The target is Head closure Hc1.

Target sequence: MAKYDYAGAEKRARKQIDRYGTKYEGVRPAYVYRDESGKEVKVPQGTVSAVGLPVDFGFAEYQNLGVSVGDVKFICYSDDVLKVGDRFTLLGKTFRIKDPRPVAPGGSTIVYRCHMTGV

Starting nanobody, numbered sequentially along its chain: QVQLVETGGGSVQAGDSLTLSCAASERISGLIVIGWYRQVPGKEREPVAALGAILGTTNYADSVEGRFTISRDNAKNTMYLRMSSLKPEDTAVYYCAALAADSSRKLTFYWGQGTQVTVSS

Folding the sequences together gives this model.
């Protein structure tokens, strides 16, 4: 019976991604919201980073998940918490995270399988 | 019109290996994914293995990971599924399948006729 070594699993996953992937610097777009008192709050543009690689989606994802032609899967890890709307330049094009799809077996995210769509 | 033709099916013993071939009658314009499904009578077809056309990504069902290998011979316009360590549970009709997009980005599935694989214990 294998032991639950989440820290070791994370290190192994990062090593595999490091083998085939690259570091990407991404952008978290600025946005505006209204707080509970109705006051406008402006959040400036931020930065995020990830180490990973774009890969093809498979049959099931095209059949079941609203994957459009041109979308890519971005397999990555990050010390940031990746969110919908975060943007990365992949394959020479700008994509945004439509769904980060984290892999978190024990509650802590080890890797992401992001659904990326074009901007 | 593109046609996919499977060959290589047959009856084997548990633990044996078998290789399936899928030949396309012509190159598939707009190909996105090509690979294999299987179907046991009375059940829905399930994906087995897939090869992405753009980046070469392979995907396998959990039940075959580590035992099956998908590959492609571009010169022969043919795709292969090498099945090792076969189990009786792998008994099914295996279908070659392809997903392509036309010039308007509409997705189309292409299906082969199927080839039977039977694995005896």

All the complexes described here are computed models, and the binding outcomes are predictions drawn from them, not measurements.

## Step 1: Ile32 and Val33

The form with valine in place of Ile32 and leucine in place of Val33, both in CDR1, is predicted to perform better than the starting design. Position 32 still rests against target Tyr62, while the longer Leu33 keeps target Phe59 and Tyr62 and also reaches Gly58. Binder Leu107 now meets Tyr62 as well. Fuller coverage of this aromatic patch may explain the gain, though neither change is tested alone. Both enter the running best.

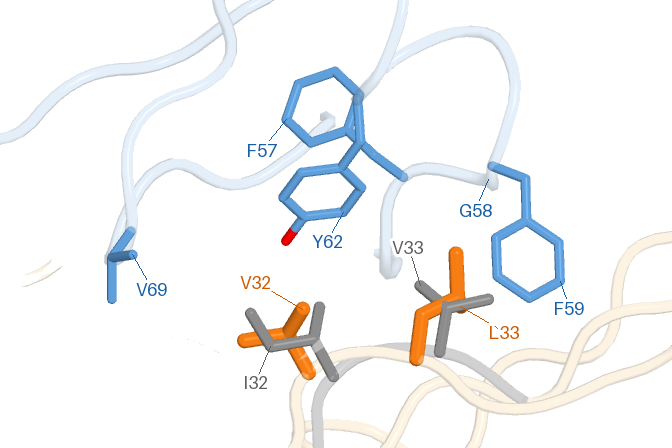
Valine in place of Ile32 and leucine in place of Val33, with old side chains gray, new ones orange, and target residues, including Gly58, Phe59 and Tyr62, blue. The close-ups each come from a single predicted structure, whose polar contacts are dashed; the discussion ignores those that don't recur across predictions.

## Step 2: Leu107

Introduced into CDR3, isoleucine in place of Leu107 is a setback for predicted binding. Leucine lies against target Tyr62 and Val69, whereas isoleucine finds no lasting contact. The two are equal in size, so branching nearer the backbone probably spoils the fit. Leucine stays.

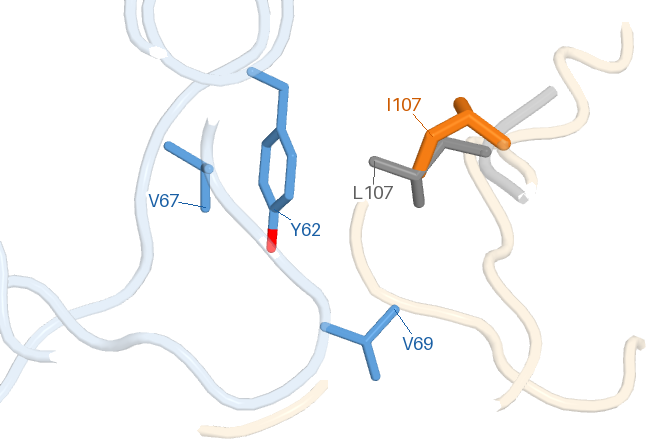
Isoleucine in place of Leu107, with target Tyr62, Val67 and Val69.

## Step 3: Gly52 and Ile54

With tyrosine in place of Gly52 and histidine in place of Ile54, the nanobody is predicted to become a much weaker binder. Both original CDR2 residues only graze target Asp56, and the variant cannot be placed reliably on the target. A ring may not fit where glycine sat, but the two effects cannot be separated. Neither change is kept.

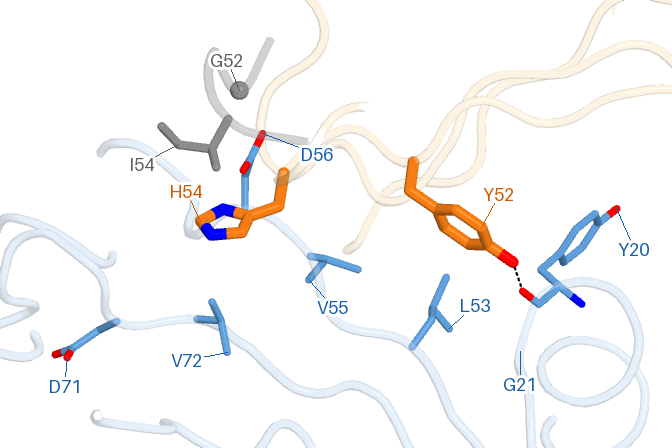
Tyrosine in place of Gly52 and histidine in place of Ile54, with target residues including Val55, Asp56 and Asp71.

## Step 4: Gly52 and Leu99

Carrying tryptophan in place of Gly52 and tyrosine in place of Leu99, the binder is expected to bind far worse than the running best. Beforehand, Gly52 skims target Asp56 and Leu99, in CDR3, touches target Tyr62. Afterward no dependable complex emerges. Either larger side chain could crowd the interface, and both are dropped.

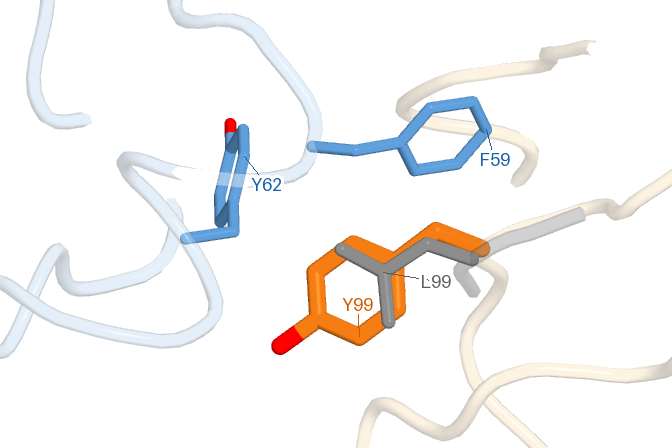
Tyrosine in place of Leu99, with the variant laid onto the earlier pose beside target Phe59 and Tyr62.

## Step 5: Gly35

The variant with serine in place of Gly35 shows a large loss of predicted affinity. This CDR1 glycine lies just within reach of target Phe59, and serine makes no stable contact. Binder Leu33 also loses target Gly58 and Tyr62, and framework Tyr37 loses Phe59. Even a small side chain here appears to disturb the seating of the target's rings, so glycine remains.

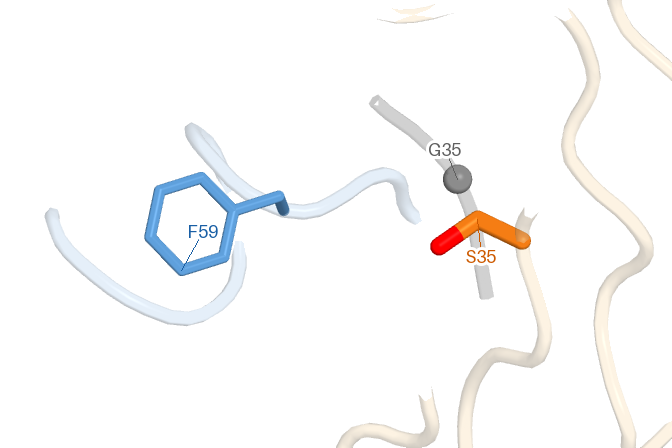
Serine in place of Gly35, with target Phe59.

## Step 6: Thr57

The outcome of serine in place of Thr57 is a computed gain in binding. Both CDR2 residues touch target Val55 and Asp56 and form the same hydrogen bonds with Asp56, involving backbones and side chains. The new contacts arise elsewhere: binder Pro47 meets target Phe59, and binder Asn59 meets target Gly58. Shedding a methyl group while keeping the hydroxyl may let the surfaces settle closer. Ser57 is carried forward.

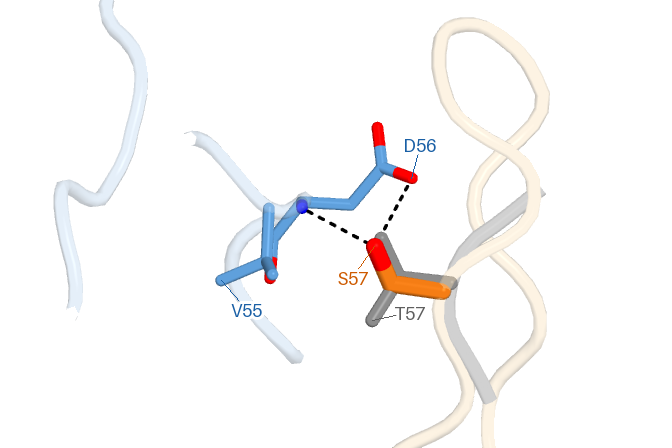
Serine in place of Thr57, with target Val55 and Asp56.

## Step 7: Arg105

Against the target, the form with isoleucine in place of Arg105 is predicted to perform far worse than the running best. The CDR3 arginine lies along target Val69 and hydrogen-bonds to its backbone. Isoleucine does neither, and the contacts just gained by binder Pro47 and Asn59 disappear. A short nonpolar side chain presumably cannot replace arginine's reach and hydrogen bonding. Arg105 is retained.

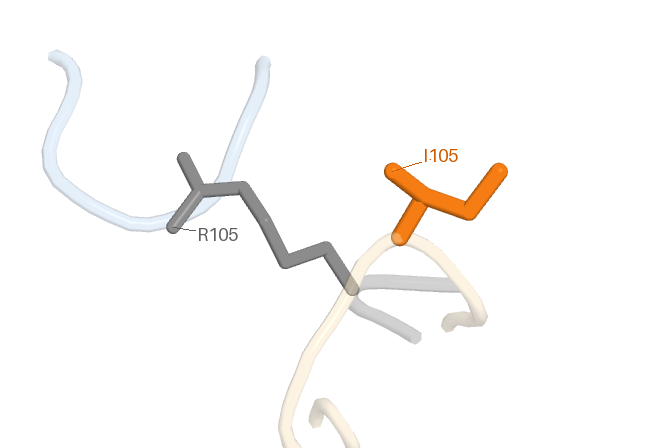
Isoleucine in place of Arg105, with the old binder laid onto the new pose and no target residue near enough to draw.

## Step 8: Ser57

Introduced into this binder, isoleucine in place of Ser57 is a severe setback for modelled binding. Serine's hydrogen-bonded arrangement with target Asp56 gives way to an uncertain placement of the whole binder. Serine and threonine both offer a hydroxyl to the carboxylate, while isoleucine offers only hydrocarbon, a likely cause of the loss. Serine stays.

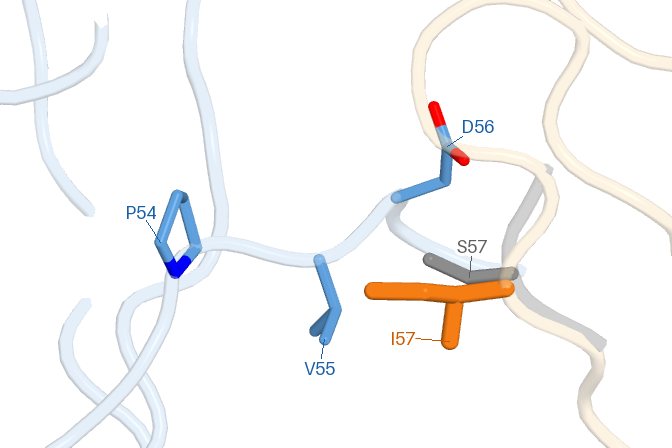
Isoleucine in place of Ser57, with the variant laid onto the earlier pose beside target Pro54, Val55 and Asp56.

## Step 9: Val32 and Leu33

Once it has isoleucine in place of Val32 and alanine in place of Leu33, the binder is predicted to become far weaker. Val32 touches target Tyr62 and Leu33 spans Gly58, Phe59 and Tyr62, but the variant has no trustworthy binding geometry. Since isoleucine merely restores a starting residue that also touched Tyr62, alanine's smaller nonpolar surface is the likelier cause. The pair is discarded.

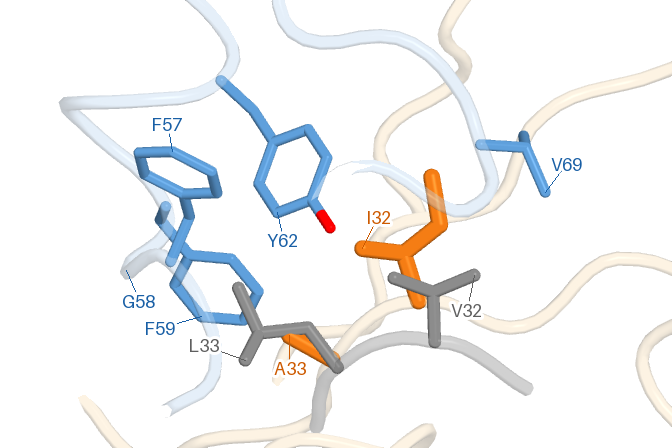
Isoleucine in place of Val32 and alanine in place of Leu33, with target residues including Gly58, Phe59 and Tyr62.

## Step 10: Leu99

Carrying histidine in place of Leu99, the binder is expected to bind much worse than the running best. Leucine presses against target Tyr62, and with histidine no convincing complex forms. A rigid, polar ring seems ill suited to this nonpolar contact, which would also fit the tyrosine of step 4. Leu99 is kept.

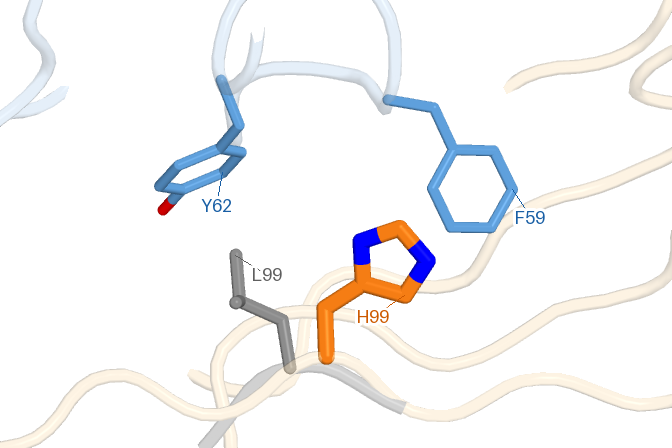
Histidine in place of Leu99, with target Phe59 and Tyr62.

## Step 11: Leu55

The variant with isoleucine in place of Leu55 is about level with the running best in predicted affinity. This CDR2 position keeps target Pro54, Val55, Asp56 and Leu91, along with its backbone hydrogen bond to Asp56, and adds Val72. Binder Ile54 gains a backbone hydrogen bond to Asp56, while Ser57 loses its packing there. The patch apparently accepts either isomer, and leucine remains.

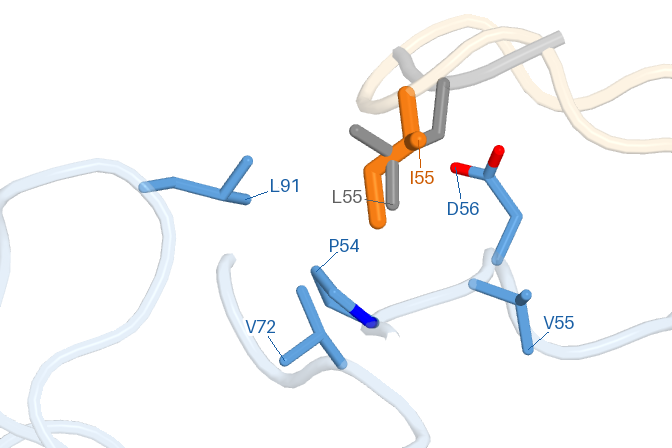
Isoleucine in place of Leu55, with target Pro54, Val55, Asp56, Val72 and Leu91.

## Step 12: Ile54

The outcome of arginine in place of Ile54 is a predicted gain in binding. Isoleucine only brushes target Asp56, whereas arginine hydrogen-bonds to the backbone of target Gly70. That bond seems to outweigh both the nearby positive charge of target Lys93 and a lost contact between binder Ala97 and target Phe59. Arg54 joins the running best.

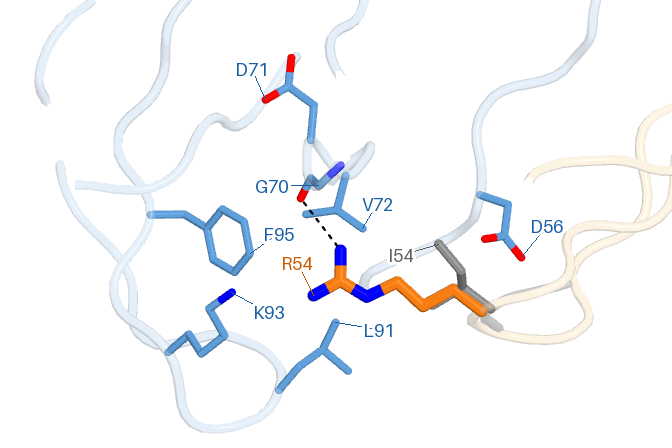
Arginine in place of Ile54, with target residues including Asp56, Gly70 and Lys93.

## Step 13: Gly52

The form with asparagine in place of Gly52 is computed to perform far worse than the running best. Glycine makes only glancing contact with target Asp56, yet replacing it alone leaves the binder without a reliable position. As may also be true in steps 3 and 4, the loop probably needs glycine's small size or its unusual backbone freedom. Glycine stays.

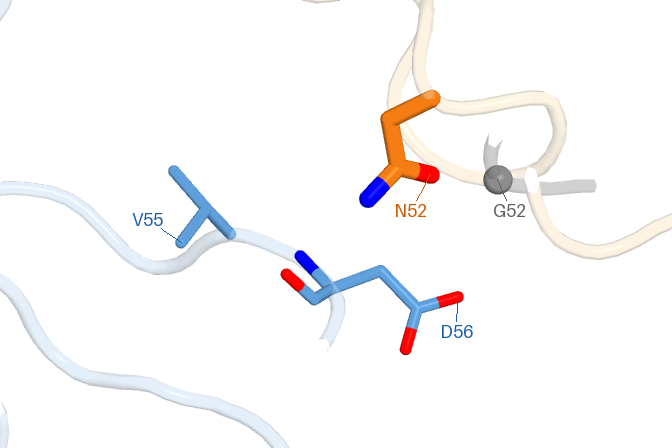
Asparagine in place of Gly52, with target Val55 and Asp56.

## Step 14: Phe109

Introduced into CDR3, tyrosine in place of Phe109 is a roughly neutral change for predicted binding. The ring still meets target Phe59 but no longer Gln63. The shared aromatic contact appears to matter most, with no evident benefit from the hydroxyl. Phenylalanine is retained.

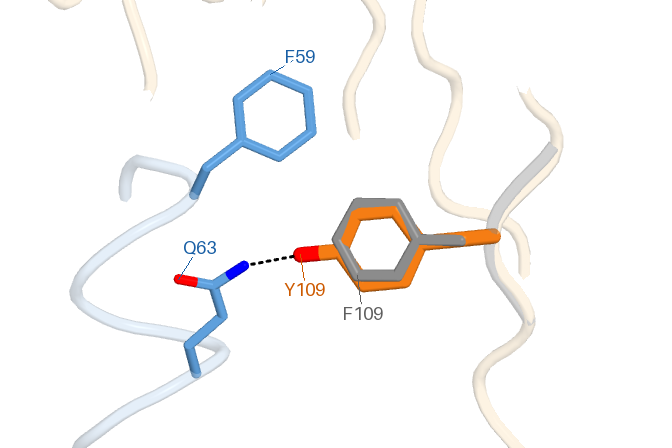
Tyrosine in place of Phe109, with target Phe59 and Gln63.

## Step 15: Leu33 and Asn59

With phenylalanine in place of Leu33 and histidine in place of Asn59, the nanobody is expected to become a much weaker binder. In the running best, Leu33 covers target Phe57, Gly58, Phe59 and Tyr62, and Asn59 of CDR2 also touches Gly58. The variant yields no credible arrangement. Either ring might overfill this close approach to the target's backbone, and neither is kept.

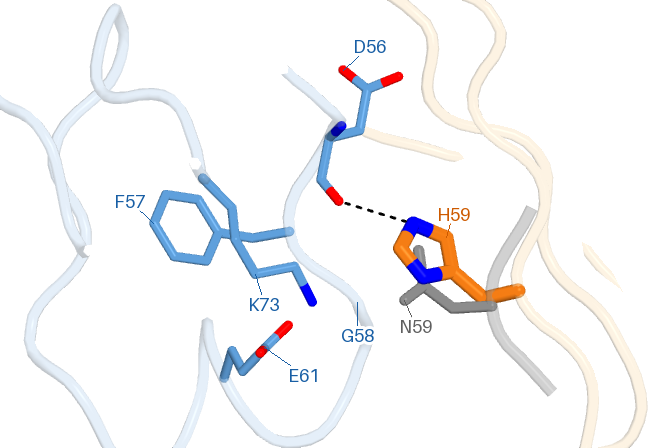
Histidine in place of Asn59, with target residues including Phe57, Gly58 and Lys73.

## Step 16: Asn59 and Leu99

Carrying arginine in place of Asn59 and glycine in place of Leu99, the binder is predicted to bind far worse than the running best. Position 59 loses target Gly58 and brings a positive charge near target Lys73, while position 99 loses Tyr62 and scarcely reaches Phe59. Binder Arg54 gains packing against Gly70, but Tyr37 loses its hydrogen bond to target Gln63, Pro47 leaves Phe59, and Ser57 leaves Val55. Repulsion and lost packing may both contribute, and the pair is dropped.

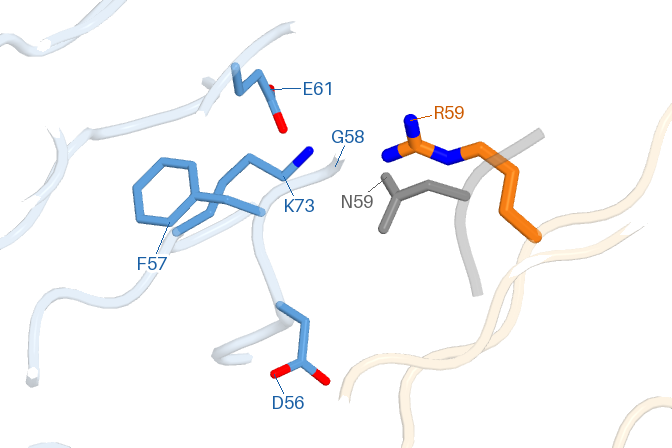
Arginine in place of Asn59, with target residues including Gly58, Glu61 and Lys73.

## Step 17: Leu33 and Gly52

The variant with serine in place of Leu33 and lysine in place of Gly52 suffers a large loss of predicted affinity. Its position on the target is too uncertain for contacts to be read. Serine removes nonpolar surface that covered target Phe59 and Tyr62, and lysine adds bulk near Asp56. Either could suffice, despite lysine's complementary charge. The running best is unchanged.

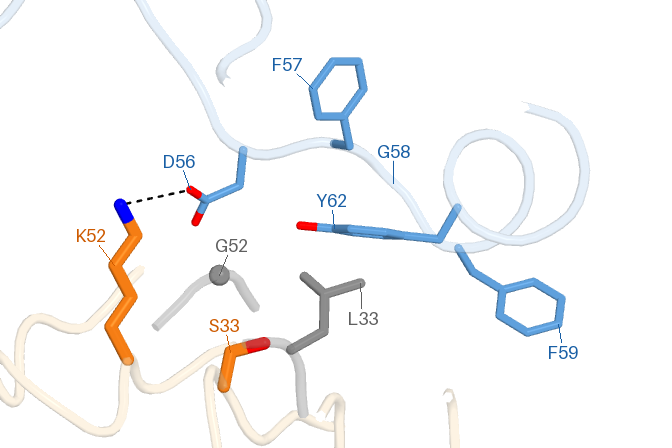
Serine in place of Leu33 and lysine in place of Gly52, with target residues including Asp56, Phe59 and Tyr62.

## Step 18: Ala53 and Arg54

The outcome of tyrosine in place of Ala53 and histidine in place of Arg54 is a loss of modelled binding. Alanine grazes target Asp56, and tyrosine finds no steady partner. Histidine lightly touches target Asp56 and Leu91 but lacks arginine's hydrogen bond to Gly70. That missing bond plausibly contributes, although binder Ala97 regains target Phe59. Neither change is adopted.

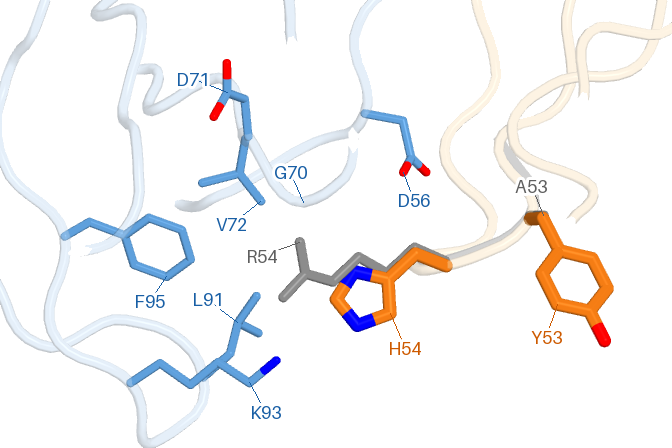
Tyrosine in place of Ala53 and histidine in place of Arg54, with target residues including Asp56, Gly70 and Leu91.

## What the target asks of a binder

The best design overall comes from step 12 and carries Val32, Leu33, Arg54 and Ser57. It is predicted to bind far better than the start, although its modelled interface is only moderately certain.

Final sequence: QVQLVETGGGSVQAGDSLTLSCAASERISGLVLIGWYRQVPGKEREPVAALGARLGSTNYADSVEGRFTISRDNAKNTMYLRMSSLKPEDTAVYYCAALAADSSRKLTFYWGQGTQVTVSS

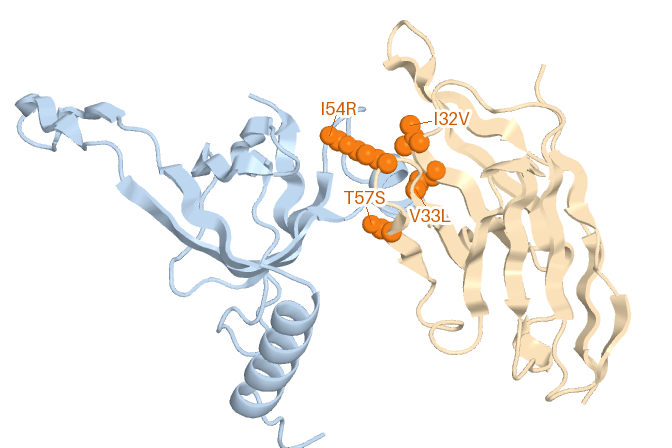
The final complex, with the target pale blue, the binder pale orange and the side chains that differ from the start as orange spheres.

The predictions favor a closely fitted, largely nonpolar surface around the target's helical Phe59 and Tyr62. Binder Val32, Leu33, Tyr37, Pro47, Ala50, Leu99, Leu107 and Phe109 supply it, with Tyr37 also hydrogen-bonding to target Gln63. Leucine is preferred at 99 and 107, and apparently at 33, where every change came paired with another. Position 109 accepts phenylalanine or tyrosine.

At target Asp56, they favor backbone hydrogen bonds from binder residues 55 to 57, with leucine or isoleucine at 55 and a small hydroxyl side chain at 57. Arginines at binder positions 105 and 54 suit the loop backbone of target Val69 and Gly70, respectively.

They disfavor replacing binder Gly35 or Gly52, although both hardly touch the target, as well as a polar ring at 99 and isoleucine at 57 or 105. Paired changes also suggest avoiding very small or aromatic residues at 33, and bulk or positive charge at binder position 59, near target Lys73.